User: What surface does this nanobody cover on its target, Oxidation resistance protein 1?

Target: MSPVLLIIRDTTGNVFGAVASTAIKPQDHYYGTGATTLLWRFEGEYPKRSAVDYRWTGANQFFTNASKECLTFGAGGGHFGLWLDAELNRGRTQRCETFDNEPLTGGESDFFVQDVEAFGFSM

Starting nanobody: QVKLEESGGGLVQAGGSLRLSCAASGSIKYIAITGWFRQAPGKEREFVADIASNGDNTYYADSVKGRFTIYRDNYKNTVYLQMNSLKPEDTAVYYCNALDSRTGDQYWGQGTQVTVSS

Backbone model:
Amino acid sequence: MSPVLLIIRDTTGNVFGAVASTAIKPQDHYYGTGATTLLWRFEGEYPKRSAVDYRWTGANQFFTNASKECLTFGAGGGHFGLWLDAELNRGRTQRCETFDNEPLTGGESDFFVQDVEAFGFSM
Amino acid sequence: QVKLEESGGGLVQAGGSLRLSCAASGSIKYIAITGWFRQAPGKEREFVADIASNGDNTYYADSVKGRFTIYRDNYKNTVYLQMNSLKPEDTAVYYCNALDSRTGDQYWGQGTQVTVSS
């Protein structure tokens, strides 16, 4: 199945997201693969931004969890790597064991969503 | 609205075993991950182990791998930490932690003391 690239822009201008290994659907359990699932962010200021990615650490398999209430990528150690509420209006991002990521905003753990885009692609 | 109640702590000799329990009540439908942290006097709280609410996905800190086992009883809404081959270095207050997927918030229990004498 095709991976999905998730792109989020928050209300303060940060751009970040995830690659999901397959379509994002409510399933009430974690799914995905370490080979494909990752978190990413842009750092720097427009127009000179650099991409940083956070790949699977091998520590756990908490890749993707979608439910009626939220969408998460990465977890463990008391935090989600990337958490979005059900309406894709608010999110939270903290270091998690799955990806050993920095907060994807580059600073603040909580953010409000300005835009979300999702693209399927072939790998 | 999630309440976590730890039990099972106590005093035990080195090499012994204890089983901690973390009973969850309240709005527990959306708890995605439950786990244990510990804090020794004068040290920062450190991760011990966690388990997903469904399936068998677990994760352990290196310092406890092979000695501790985390598991759950879905009927009782309780997560257990079986601690074997205890060492004085395991002495700490152990806290249950739950991560709520609906709100993104975490909840903590009040802690239970584990003391391992030499």

Expert: It covers mostly loops, including the target's F62, its glycine run G76 to G78, and F80. Its CDR3 also makes backbone hydrogen bonds to the target's strand residues W83, R90 and R92. Numbering is sequential along each chain, with no antibody scheme. All structures and binding effects here are computed predictions, not experimental findings.

User: Take that nanobody as the working design. Rate A32H, L99M and D105E together as positive, negative or null for affinity.

Expert: Negative, by prediction. In the working design, A32 rests against target F80, L99 lies on target G78, H79 and F80, and D105 forms a salt bridge with target R92. Larger or longer side chains may crowd the F80 patch, but the mutant has no reliable placement to confirm that.

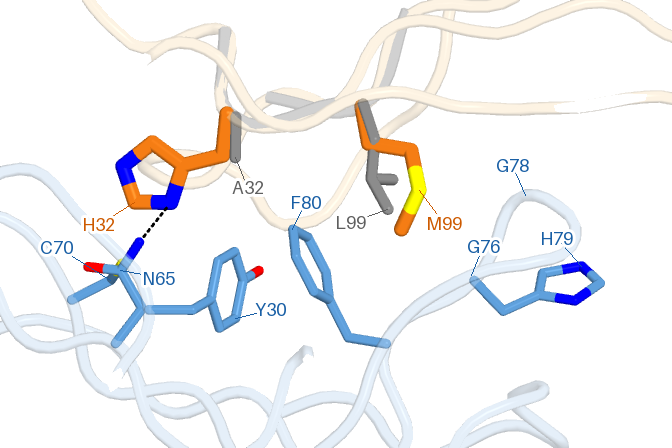
L99M and A32H near target G78, H79 and F80, with old side chains gray, new ones orange and target residues blue. Throughout, dashed lines are the polar contacts of just the one model drawn; the text counts only contacts that most of the models share.

User: Does the mutant with D50Q and S101W hold on to the target more tightly?

Expert: Seemingly not; its predicted grip loosens sharply. Binder D50 hydrogen-bonds to the backbone of target G77, and the backbone of binder S101 bonds to target W83. The new contacts are uncertain, though tryptophan may be too bulky where the chains approach so closely.

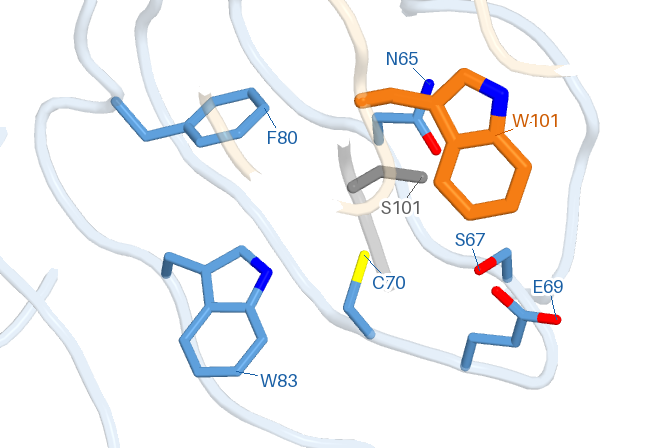
S101W beside target E69, C70, F80 and W83.

User: I'm deciding whether to order D100G with G104D. Does it bind better or worse than the working design?

Expert: Much worse, according to the predictions. Binder D100 only grazes target F80, while G104 makes a backbone hydrogen bond to target R92. No dependable pose emerges for the mutant. Adding a glycine at one place and removing one at another could change the shape CDR3 prefers.

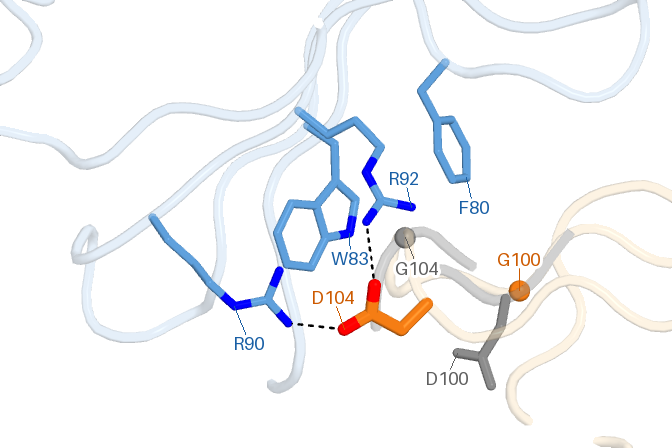
G104D and D100G with target F80, W83, R90 and R92.

User: Hypothetically, would R102N and Q106K make binding worse or better?

Expert: Worse, as modelled. Binder R102 lies against target E69, and Q106 brushes target G78 and H79. The edits remove a positive charge beside an acidic residue and add one elsewhere in CDR3, but with the mutant's placement unsettled, neither can be singled out.

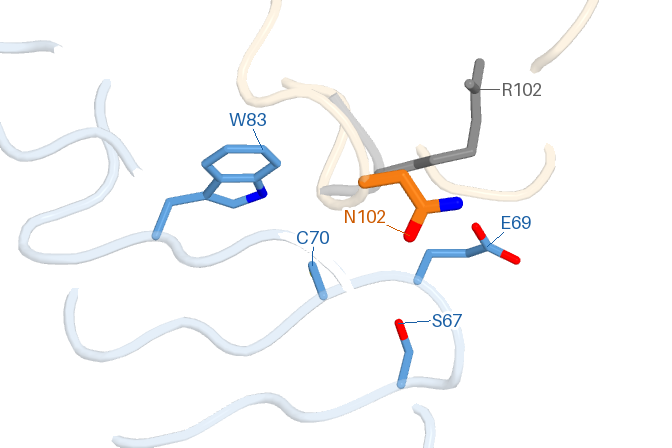
R102N near target E69, C70 and W83, with the mutant laid onto the earlier design's pose.

User: How do Y59R, T103S and D105L rate for affinity: positive, negative or null?

Expert: Strongly negative in the prediction, so the starting nanobody remains the working design. Its Y59 touches target A59 and E97, hydrogen-bonding to the latter, and its T103 backbone bonds to target R90. The mutant's contacts are unresolved, but leucine cannot keep D105's salt bridge to target R92, and arginine lacks tyrosine's ring. Either loss could matter.

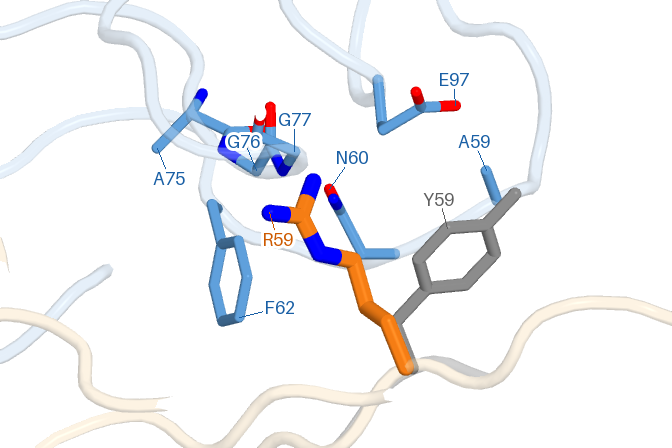
Y59R overlaid on the earlier pose, near target A59, N60, F62 and E97.

User: Do G55E, D105E and Q106N give a tighter hold?

Expert: Seemingly yes; the predicted hold is far tighter, and this becomes the working design. Where G55 has no stable contact, E55 reaches target H29 and hydrogen-bonds to the backbone of target Y30. N106 turns a glancing contact into a hydrogen bond with the backbone of target G78. E105 lies against target R92 without the former salt bridge.

Elsewhere, binder Y59 gains packing with target N60 and Q61 and a bond to the Q61 backbone. Binder F47 loses its packing and D50 its hydrogen bond at target G77, and binder N54 leaves target H29. The new bonds to the target's backbone plausibly outweigh these losses, though no edit is tested alone.

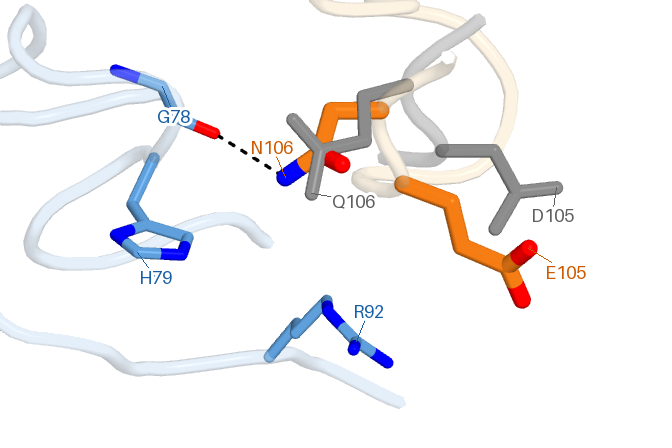
Q106N and D105E with target G78, H79 and R92.

User: If I order Y30M, E55K and N106T together, should I expect better or worse binding?

Expert: Neither; predicted binding is about the same, and the edits are not kept. Binder M30 meets target E69 as the tyrosine does, and T106 preserves the bond to target G78. K55 still touches target H29 but loses the bond to target Y30. Added packing of binder A32 on target F80 and binder N54 on target D28 may compensate.

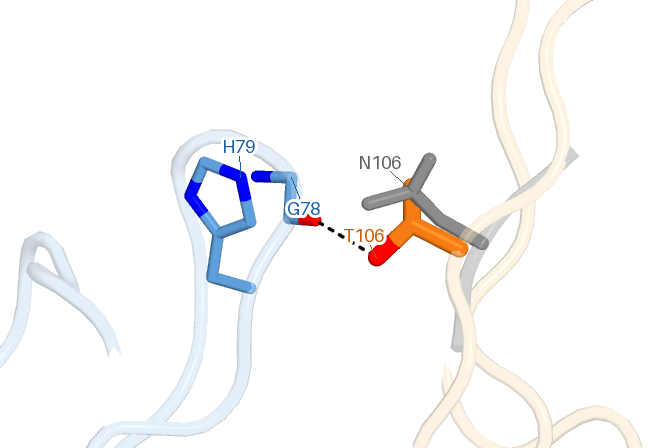
N106T beside target G78 and H79.

User: Suppose the edits are E55P, T103N and E105D. Worse or better?

Expert: Far worse, by prediction, with no trustworthy pose. Proline cannot supply binder E55's side-chain bond to target Y30, and aspartate shortens the side chain resting on target R92. Binder T103 only skims target W83 and R90. Lost reach at two contacts is one possible explanation.

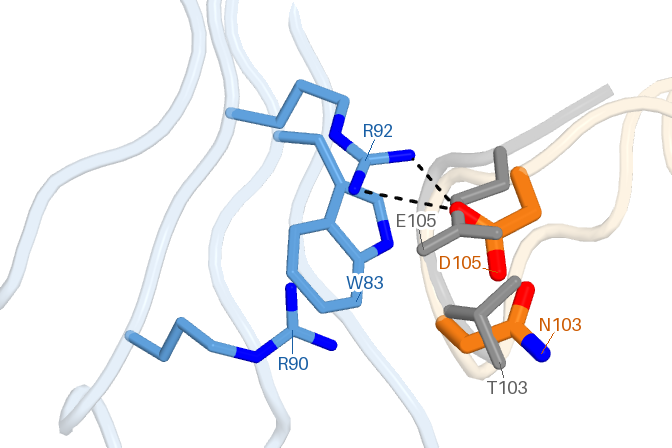
T103N and E105D near target W83, R90 and R92.

User: Rate G104W with N106L as positive, negative or null.

Expert: Negative, with a large expected drop in affinity. Binder G104 bonds through its backbone to target R92, and N106 bonds to the backbone of target G78. The mutant cannot be placed reliably, but leucine has no polar side chain for the latter bond, and tryptophan may obstruct the former.

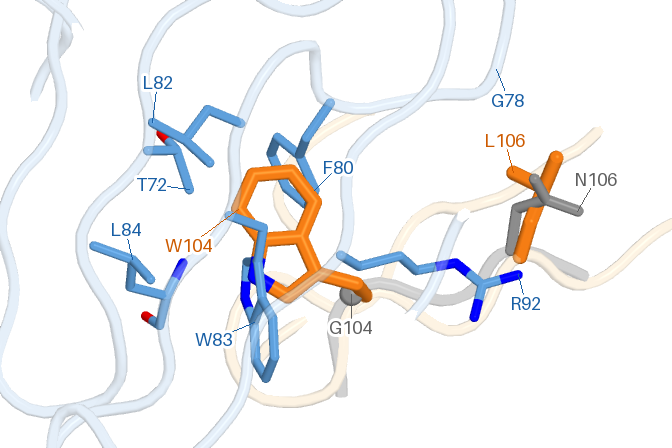
G104W and N106L superimposed on the earlier pose, among target G78, F80, W83 and R92.

User: Does pairing R102L with G104W tighten the grip?

Expert: Seemingly not; the modelled grip is much looser, and the pose is uncertain. Binder R102 has only marginal contact with target E69 and W83. Since N106 is intact here, suspicion grows that bulk at binder position 104 disturbs the backbone bond to target R92, although R102L may contribute.

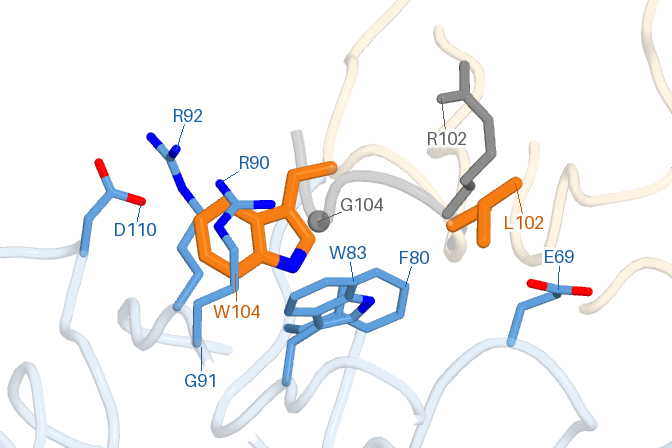
G104W and R102L with target E69, W83, R90 and R92.

User: I'm considering ordering I33V with T103S. Better or worse than the working design?

Expert: Worse; computed binding drops steeply. Binder I33 spans target Y30 and F62, whereas the shorter valine reaches only F62. S103 skims target W83 and R90 just as threonine does, and binder A32 gains packing on target F80. The lost aromatic contact is the likeliest visible cause, though the pair does not isolate it.

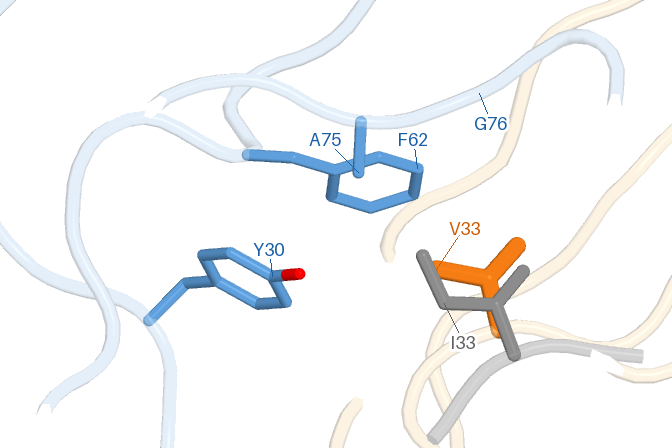
I33V beside target Y30, F62 and A75.

User: Would Y30S and A52P, hypothetically, make the binder worse or better?

Expert: Better, as predicted, and both enter the working design. Binder A52 hardly reaches target F62, while proline sits against it. Binder S30 gives up the tyrosine's contact with target E69 and finds no steady partner. Proline's compact ring may fill space beside F62, but the gain belongs to the pair.

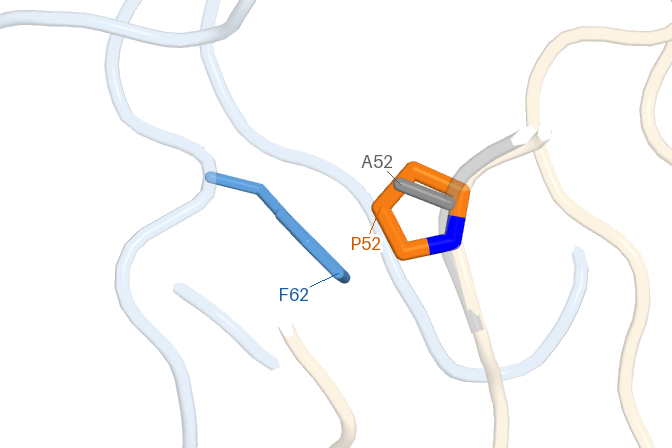
A52P next to target F62.

User: Positive, negative or null for affinity: P52L, Y59R and S101G?

Expert: Heavily negative, the predictions say. Binder P52 and Y59 both lean on target F62, with Y59 also covering target N60 and Q61 and bonding to the Q61 backbone. Binder S101 makes the backbone bond to target W83. The new arrangement is unclear; the edits may disrupt packing around F62 while making CDR3 floppier.

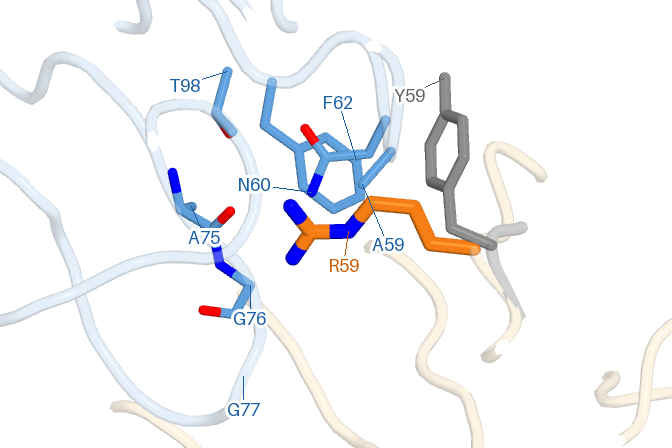
Y59R placed on the earlier pose, near target A59, N60 and F62.

User: Does the mutant carrying P52W, S101L and G104F hold on more tightly?

Expert: Seemingly not; its computed hold is far weaker. All three edits add bulk where the binder already meets the target, at target F62, W83 and R92 respectively. Crowding is a reasonable guess, but there is no credible pose to check it against.

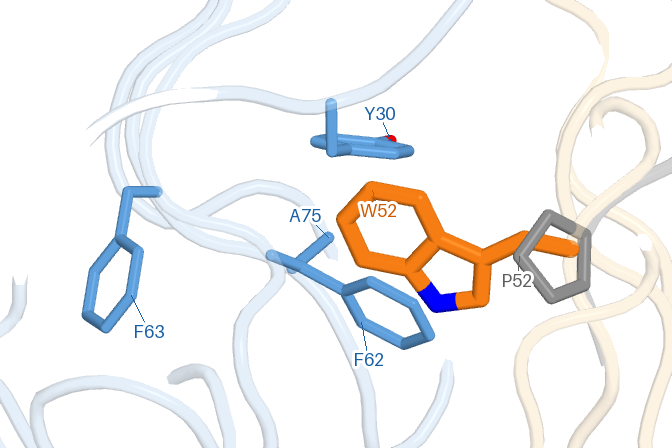
P52W laid onto the earlier pose, among target Y30, F62, F63 and A75.

User: Before I order D50G with E105A, does it bind better or worse?

Expert: Much worse, as modelled. Binder D50 lightly touches target F62, G76 and G77, and glycine keeps no steady contact there. Alanine scarcely reaches target R92, against which binder E105 packs. Both edits remove surface and negative charge, so a less filled interface or weaker attraction to the arginine could be responsible.

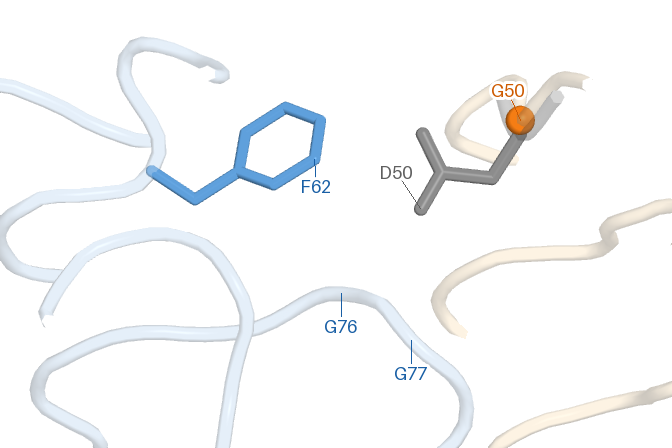
D50G near target F62, G76 and G77.

User: What if the edits are L99M, S101T and N106P? Worse or better?

Expert: Far worse in the prediction. M99 keeps leucine's contacts with target G78, H79 and F80 and adds target A75. T101 retains the backbone bond to target W83 and adds target C70, while binder N54 gains a bond to the backbone of target D28. P106, however, merely rests on target G78, without asparagine's hydrogen bond. That loss, or proline's constraint on the loop, may outweigh the added contacts.

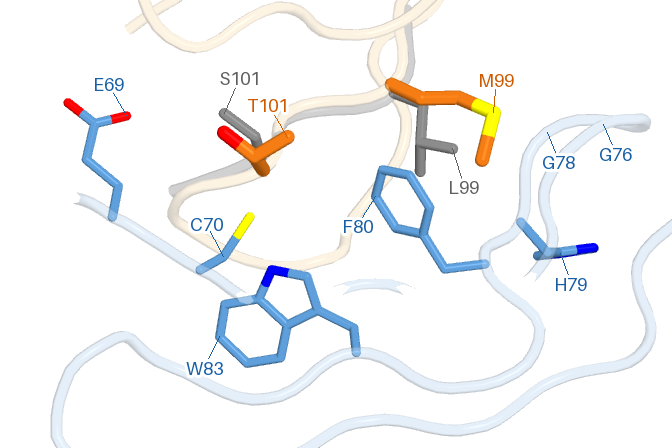
L99M and S101T with target C70, G78, H79, F80 and W83.

User: Rate D100I with S101A as positive, negative or null for affinity.

Expert: Positive, by prediction, and the working design takes both. A101 keeps serine's backbone bond to target W83 and adds packing against target E69, which also gains a hydrogen bond from binder S30. Binder D100 grazes target F80, and I100 grazes both F80 and W83. Less polar side chains may suit these aromatic surroundings, though the two effects cannot be separated.

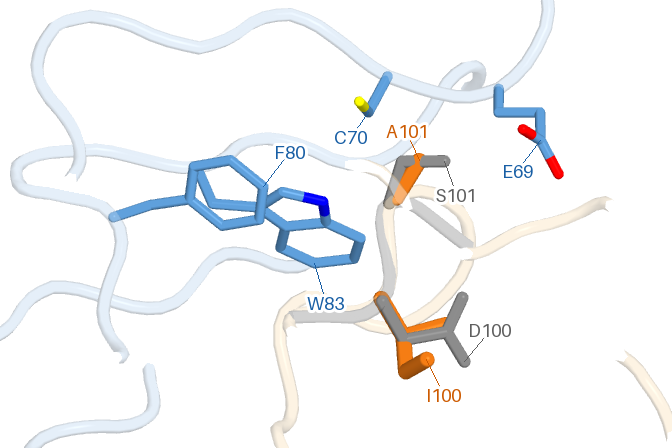
S101A and D100I beside target E69, C70, F80 and W83.

User: Is the hold any tighter with N97G and L99F?

Expert: Seemingly not; it is predicted to loosen greatly, so neither edit is kept. Binder N97 just brushes target G78, while L99 fits against target G78, H79 and F80. The mutant's position is undetermined. A rigid aromatic ring may fit that patch poorly, or glycine may slacken the base of CDR3.

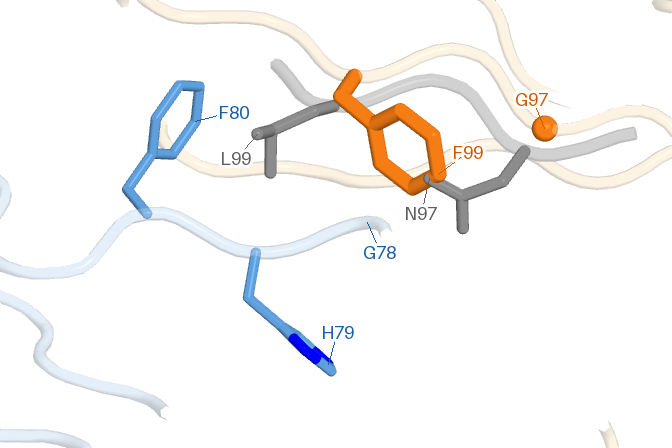
L99F and N97G near target G78, H79 and F80.

User: Which design comes out best overall?

Expert: The one carrying Y30S, A52P, G55E, D100I, S101A, D105E and Q106N. It is predicted to bind far better than the starting nanobody, and its interface is modelled with confidence.

Final sequence: QVKLEESGGGLVQAGGSLRLSCAASGSIKSIAITGWFRQAPGKEREFVADIPSNEDNTYYADSVKGRFTIYRDNYKNTVYLQMNSLKPEDTAVYYCNALIARTGENYWGQGTQVTVSS

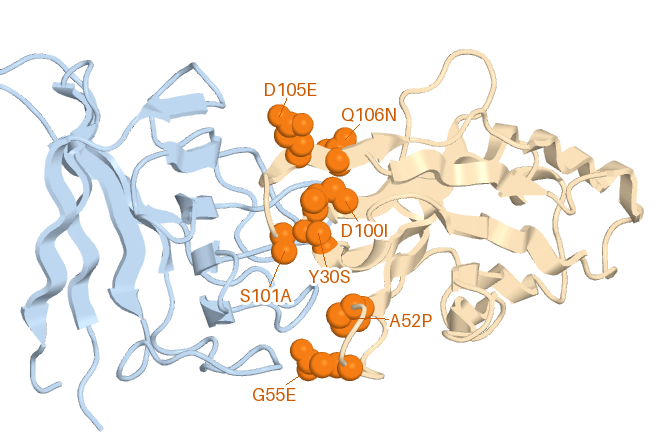
The whole final complex, with the target pale blue, the binder pale orange and side chains that differ from the start as orange spheres.

User: So what does this target want from a binder?

Expert: The predictions favor closely fitted packing around two target phenylalanines. Binder I33, D50, P52 and Y59 surround F62, with isoleucine long enough to reach target Y30 too. A small A32 and an aliphatic L99 cover target F80, and framework F37 rests on target G77.

They also favor polar side chains that reach the backbone of the target's loops: binder E55 to target Y30, and binder N106 to target G78. Lysine and threonine, respectively, appear tolerable there in combination. Along the target's strands, small binder residues A101 and G104 make backbone bonds to W83 and R92, with the long, acidic E105 lying against that arginine. Binder S30 offers a hydrogen bond to target E69.

The predictions disfavor mutants that put bulk at binder positions 52, 101 or 104, trim I33, D50 or E105, replace Y59 with arginine, or remove the hydrogen-bonding group at 106. Every mutant combines edits, so these preferences are inferences from the overall pattern.